# Editing a minibinder against inosine/xanthosine triphosphatase

The target is an inosine/xanthosine triphosphatase from Pseudomonadota, an enzyme that breaks down noncanonical purine nucleotides. Its binding site comprises a helix bearing acidic and hydrophobic side chains, plus neighboring loops and strands. The 69-residue binder meets it with two helices.

Target sequence: MATIVVASKNPVKVGAVEEAFRAMMPEGDLAFVPVEVDSGVPDQPMGDEETRLGAITRAENARFVQTNAQFCVGLEGGIAVVEGQAYTFAWMAILDQAGTLSTSRSLMLPLPSEIMERVQAGVELGHAIDEVFGTTNIKHKGGAFGIFTDNRLTRKSVYVDTLIAALVPFTNPVFGSA

Starting binder, the first lead: SEAEREVEREIRDVRRELREVFREAYRDAAGIRDWEEYQEVMRKYYPTIRRLHRRIYELFRALFEVRQQ

Structure prediction before any mutation:
């Protein structure tokens, strides 16, 4: 049995990790253990590097909560600005027992300036979307991905794809691992 | 084993150093809301943070290998 520690108790994040690992390791006897850990970064990470560090830090901290885990998975959402245009995305970090770290970033979704103005004023992204679009608790649903794409993308499906990408170095023998 | 305990001690030391670097970074960035100014401050710390993470992963590998004997 391989224990996969998920560095979040958010059901969307936990479900995405389960789906991605079962897709890439269909023969595995997998157990998923959600834990709550610190990210080491602010609640609304700003930029690729800070968001990636949040994901990495969550995976590392999860390792110290469950010391015999085969994999520890961190997920962190963030925002970046490129040439005046704001985007949201997430970084995924997967750490194995041997200290091999793999990270992958989701696709970037453009954000309207009205959302970014609220975020720059200190409002967390999920709350900012709720304010502008009159929704409730959007970050536990499809998030920005779902609302802006008419559910052509969802937070979960984007996370699953990103986690699958991050799993490639552990599952594809061309990388020389496992 | 003594080798295993030594590696574990080094991991704890590097983790402590990482926490100190994060604390310093966010103290320096406290109250900055301008995107470019925030990135400029944080950019000072990222090379050190990356170096310490690289050291931690080297130590994780060393620990894994010691346990395999």
């Amino acid at each position: 049995m391989a224990t996969i520690v998920v560095a979040s108790k958010n059901p969307v994040k936990v479900g995405a990790v389960e789906e991605a690992f079962r897709a890439m390791m269909p023969e595995g006897d997998l157990a998923f253990v959600p834990v709550e850990v610190d990210s080491g970064v602010p609640d609304q990470p700003m930029g690729d590097e800070e968001t990636r560090l949040g994901a990495i830090t969550r995976a590392e901290n999860a390792r110290f909560v469950q010391t015999n885990a085969q994999f520890c998975v961190g997920l962190e959402g963030g925002i970046a600005v490129v040439e005046g245009q704001a985007y949201t995305f997430a970084w995924m970090a997967i750490l194995d027992q041997a200290g091999t770290l793999s990270t992958s970033r989701s696709l970037m979704l453009p954000l309207p300036s009205e959302i970014m103005e609220r975020v720059q004023a200190g409002v967390e992204l999920g709350h900012a979307i709720d304010e502008v679009f009159g929704t409730t608790n959007i970050k536990h649903k499809g998030g920005a991905f779902g609302i802006f794409t008419d559910n052509r993308l969802t937070r979960k499906s984007v996370y699953v794809d990103t986690l699958i990408a991050a799993l490639v170095p552990f599952t594809n023998p061309v990388f020389g691992s496992a | 084993s003594e080798a295993e305990r030594e590696v574990e001690r080094e991991i704890r030391d590097v983790r402590r150093e990482l926490r100190e670097v994060f604390r310093e970074a966010y103290r320096d960035a406290a109250g900055i809301r301008d995107w470019e100014e925030y990135q400029e401050v944080m950019r000072k710390y990222y090379p050190t943070i990356r170096r310490l993470h690289r050291r931690i992963y080297e130590l994780f590998r060393a620990l894994f290998e010691v346990r395999q004997q």

All structures and binding outcomes here are computed; none is measured. Residues belong to the binder unless marked as the target's.

## Mutant 1

Is I11->L + Y26->L enhancing, neutral or detrimental for affinity?

Prediction: Strongly detrimental. In helix 1, I11 rests on target F64, while Y26 lies against target V41, P42 and E50 and hydrogen-bonds to E50. Leucine cannot make that bond. The mutant has no reliable pose, and either edit could be responsible.

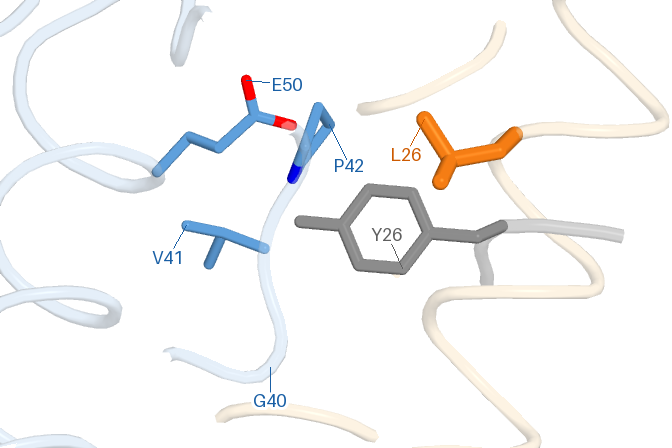
Y26->L near target V41, P42 and E50, with the old side chain gray, the new one orange and target residues blue. Each close-up shows one of several predicted models, with close polar atoms joined by dashes; the description keeps to bonds found in a majority of the models.

## Mutant 2

With Y46->W, is binding tightened or loosened?

Prediction: Greatly loosened, by the look of it. Y46, in helix 2, sits against target E49 and L53. With tryptophan, no convincing complex forms, perhaps because the larger ring does not fit.

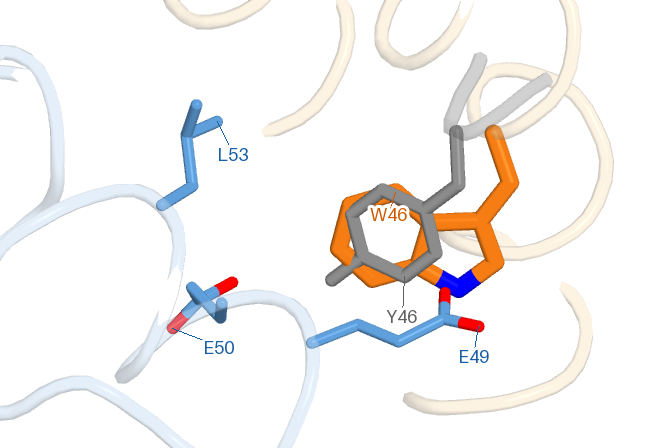
Y46->W beside target E49, E50 and L53.

## Mutant 3

Does Y26->H + W35->I bind less or more avidly than the current lead?

Prediction: Far less avidly. H26 keeps the hydrogen bond to target E50 and contact with target P42, but loses target V41. In helix 2, I35 trades target G47 and A80 for M116 and Q120, and Q39 loses its bond to the target M46 backbone. Neither edit is isolated.

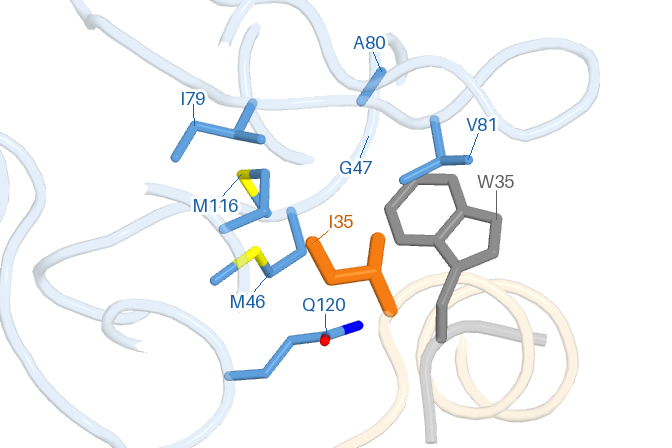
W35->I among target M46, V81, M116 and Q120.

## Mutant 4

Would W35->V help or hurt the interaction?

Prediction: Help, making this the current lead. Tryptophan covers target M46, G47, A80 and V81; valine reaches only M46. F22 gains target G40 and R61 gains target A98, though other contacts disappear. The smaller side chain may let the binder settle differently, but the contacts alone do not explain the gain.

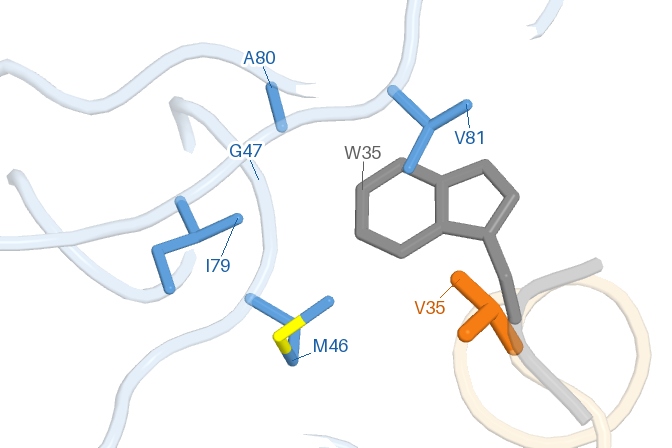
W35->V near target M46, G47, A80 and V81.

## Mutant 5

Would R33->E + R43->H be preferred over the current lead?

Prediction: No, the lead binds far better. R33, in the loop, grazes target Q120, and R43, in helix 2, grazes target E49. Such faint contacts hardly explain why the mutant lacks a dependable pose. Losing positive charge near an acidic surface may contribute.

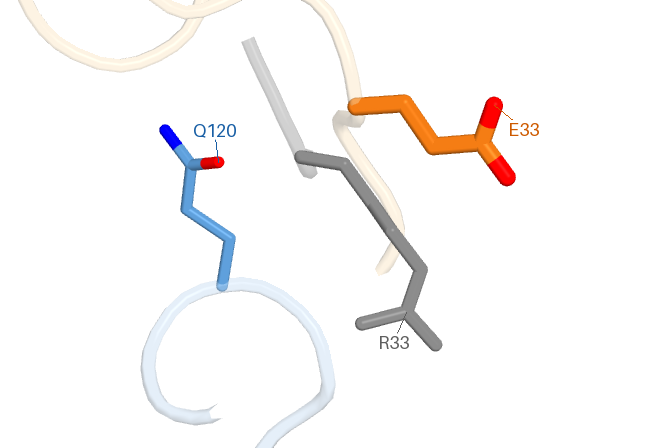
R33->E near target Q120, overlaid on the earlier design's pose.

## Mutant 6

How would you classify Y26->L alone: enhancing, neutral or detrimental?

Prediction: Strongly detrimental, with no credible pose. This edit is therefore enough to do the damage without I11->L. Position 26 probably needs a ring that can both lie on target P42 and hydrogen-bond to target E50.

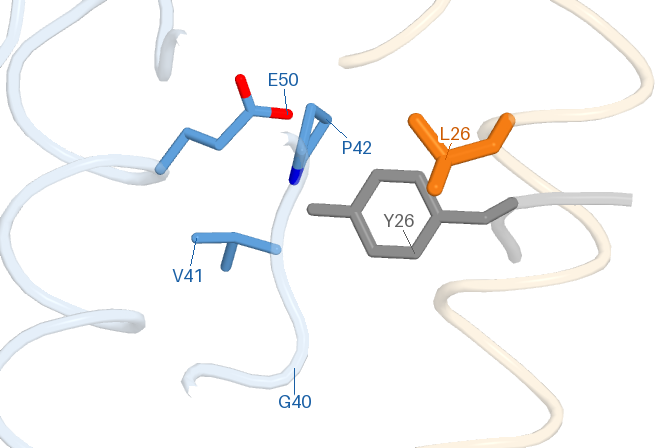
Y26->L beside target G40, V41, P42 and E50.

## Mutant 7

Does L63->K + F64->W tighten or loosen binding?

Prediction: It appears to loosen it greatly. Near the end of helix 2, L63 skims target R63, whereas K63 finds no lasting partner. W64 retains phenylalanine's contacts with target Q97 and A98, but distant F22 loses target G40 and L53. Charge repulsion or extra bulk could be shifting the binder.

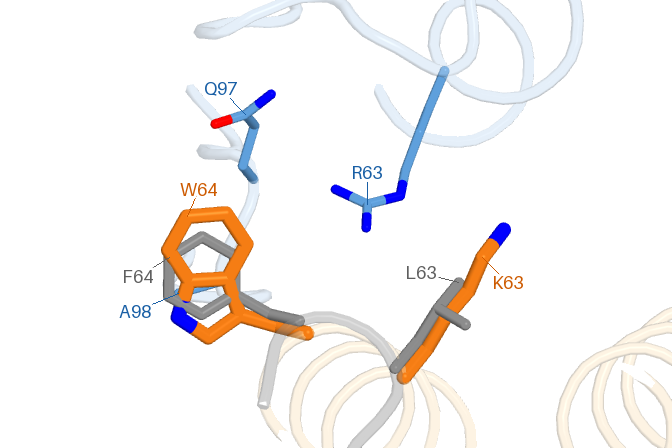
L63->K + F64->W near target R63, Q97 and A98.

## Mutant 8

Is F22->Q + Q39->E a less or more avid binder than the current lead?

Prediction: More avid, so both edits carry forward. In helix 1, F22 lies on target G40 and L53, while Q22 only brushes target G40 and T57. E39 turns a glancing contact with target G47 into a firm one. R33, V35 and Y38 gain target Q120, V81 and M46 respectively, although Y26 packs less against target E50. Closer seating around the loop may explain the shared benefit.

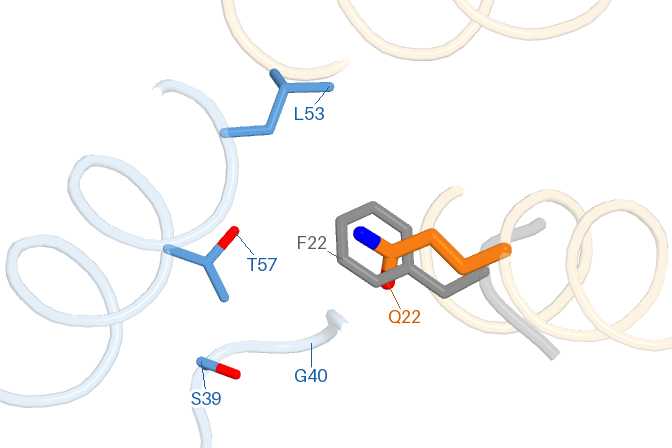
F22->Q near target G40, L53 and T57.

## Mutant 9

Would Y38->W + H53->R help or hurt?

Prediction: Hurt, badly. In helix 2, Y38 contacts target M46 and hydrogen-bonds to target E50. H53 nestles against target I56 and T57 and bonds to target E60. Both replacements are larger, so crowding may be why no trustworthy pose emerges.

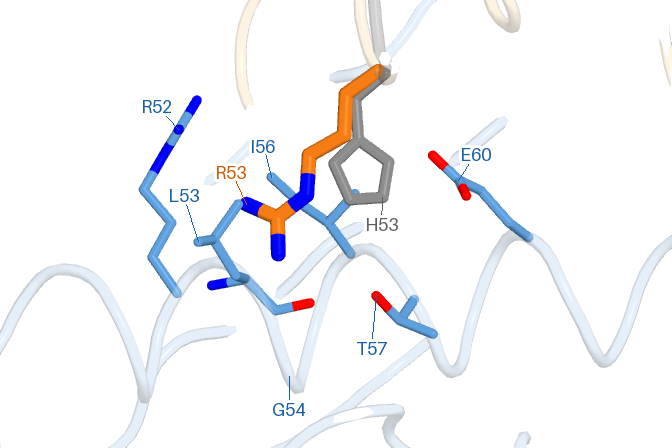
H53->R near target I56, T57 and E60, overlaid on the earlier design's pose.

## Mutant 10

Would Y38->F be preferred for engaging the target?

Prediction: No, the current lead binds much better. Phenylalanine still touches target M46 and E50 but lacks the hydroxyl that bonds to E50. Farther away, F60 loses target G99 and R61 its bond to target T100. That one hydroxyl seems to help anchor the whole helix.

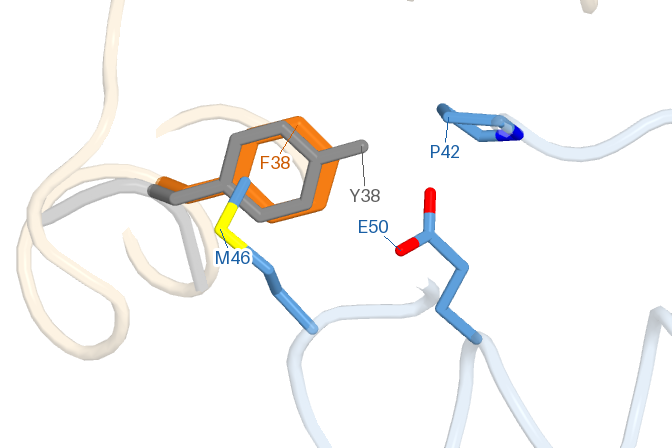
Y38->F beside target P42, M46 and E50.

## Mutant 11

Is Q22->E + E39->Q enhancing, neutral or detrimental?

Prediction: Strongly detrimental, leaving no reliable pose. In the lead, Q22 lies near target G40 and T57, and E39 rests on target G47. Earlier leads tolerate Q39, so suspicion falls on E22, a new negative charge facing an acidic site, though it is not tested alone.

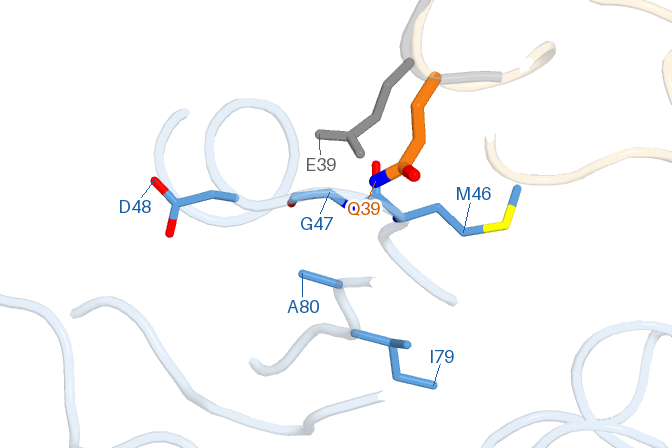
E39->Q near target M46, G47 and D48, overlaid on the earlier design's pose.

## Mutant 12

With I11->V + Q22->N, is binding tightened or loosened?

Prediction: Seemingly neither, and the lead stays. V11 still reaches target F64, N22 still brushes target G40, and Y46 slips off target E50. Both edits shorten a side chain while preserving its chemistry, which may explain the tolerance.

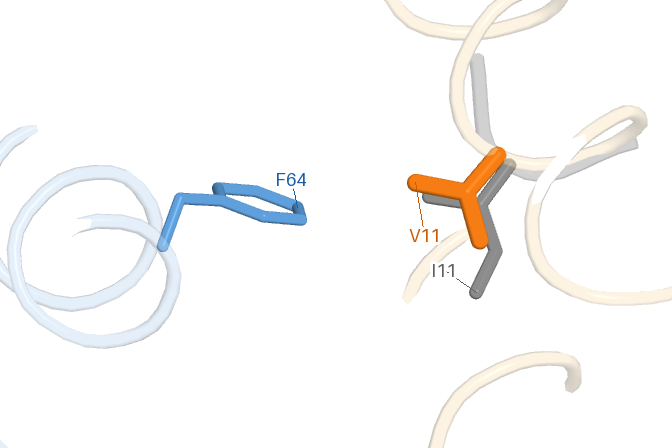
I11->V beside target F64.

## Mutant 13

Does Y38->I + H53->I bind less or more avidly?

Prediction: Far less avidly, with no convincing complex. Isoleucine can replace neither the Y38 hydrogen bond to target E50 nor the H53 bond to target E60. Since Y38->F is already costly, the separate importance of H53 remains uncertain.

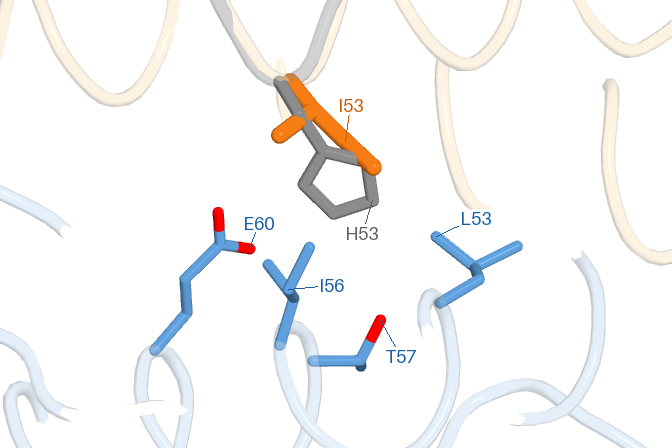
H53->I among target L53, I56, T57 and E60.

## Mutant 14

Would V35->A + R61->G help or hurt?

Prediction: Neither, really, so neither edit is kept. A35 retains valine's contacts with target M46 and V81. G61 gives up hydrogen bonds to target T100 and the target A98 backbone, while Y57 gains target I56. Those bonds appear dispensable, unless other changes offset their loss.

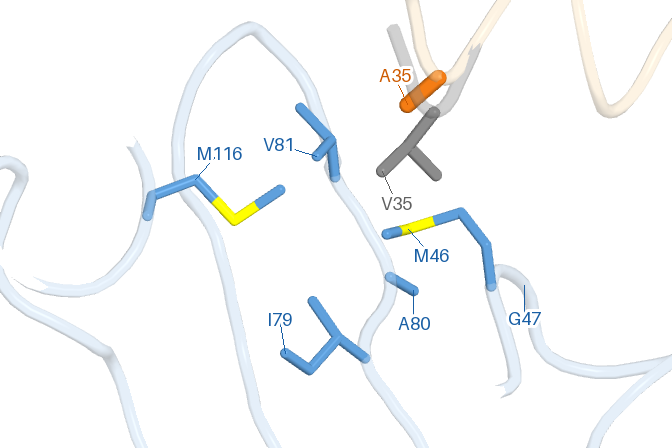
V35->A near target M46 and V81.

## Mutant 15

Would Y26->H + Y57->R be preferred over the current lead?

Prediction: Yes, it binds better and becomes the lead. H26 gives up target V41 but retains target P42 and the bond to target E50. In helix 2, R57 replaces tyrosine's hydrogen bond to target E60 with a salt bridge, keeps target L101 and adds target L95. H53 gains a bond to target T57. Charge pairing is a plausible cause, though the edits are not separated. H26 is evidently acceptable here, so Mutant 3 may reflect I35 or that particular combination.

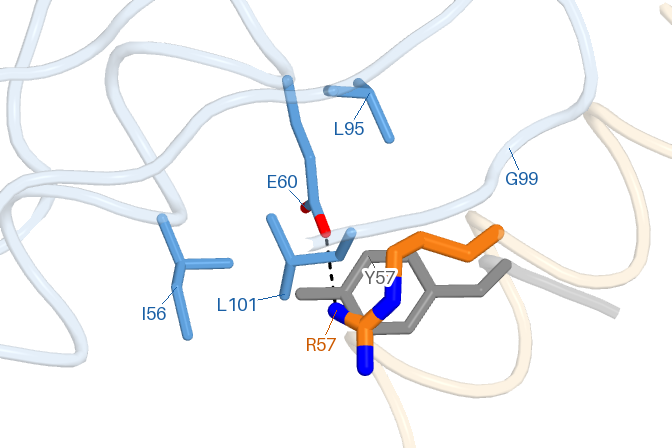
Y57->R beside target E60, L95 and L101.

## Mutant 16

Is I56->M + F60->M enhancing, neutral or detrimental?

Prediction: Neutral, and the lead stands. In helix 2, I56 only grazes target E60, whereas M56 reaches target F64. M60 keeps phenylalanine's contacts with target E60, R63, F64 and L95 but loses target G99. The gain and loss may cancel.

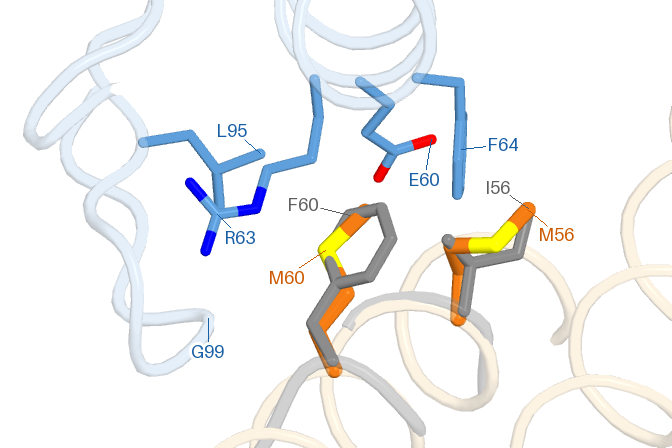
I56->M + F60->M near target E60, R63, F64 and L95.

## What this target wants

The best design is Mutant 15, carrying F22->Q + Y26->H + W35->V + Q39->E + Y57->R. It is predicted to bind far better than the start, with a confidently modelled interface.

Final binder: SEAEREVEREIRDVRRELREVQREAHRDAAGIRDVEEYEEVMRKYYPTIRRLHRRIRELFRALFEVRQQ

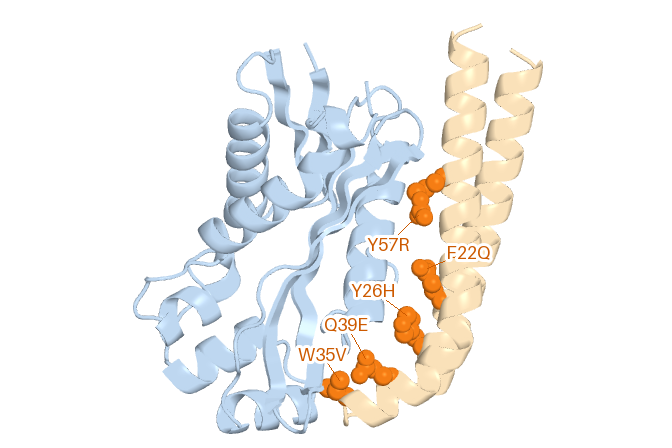
The final complex, with the target pale blue, the binder pale orange and side chains that differ from the start as orange spheres.

The predictions favor polar partners for the target's glutamates. Y38 and a hydrogen-bonding ring at 26 (histidine or tyrosine) serve target E50, H53 and R57 serve target E60, and the unedited R50 pairs with target E49.

Hydrophobic packing surrounds these anchors: Y46 and I49 on target L53, isoleucine or valine at 11 on target F64, and phenylalanine at 60 on target F64 and L95, or methionine alongside M56. The favored designs have a small side chain at 35 and a neutral amide at 22, together with E39.

The clearest edits to avoid are Y26->L, Y38->F and Y46->W, each predicted to be very costly alone. Paired edits also argue, less firmly, against removing R33 and R43, an acid at 22, replacing H53, and K63 with W64.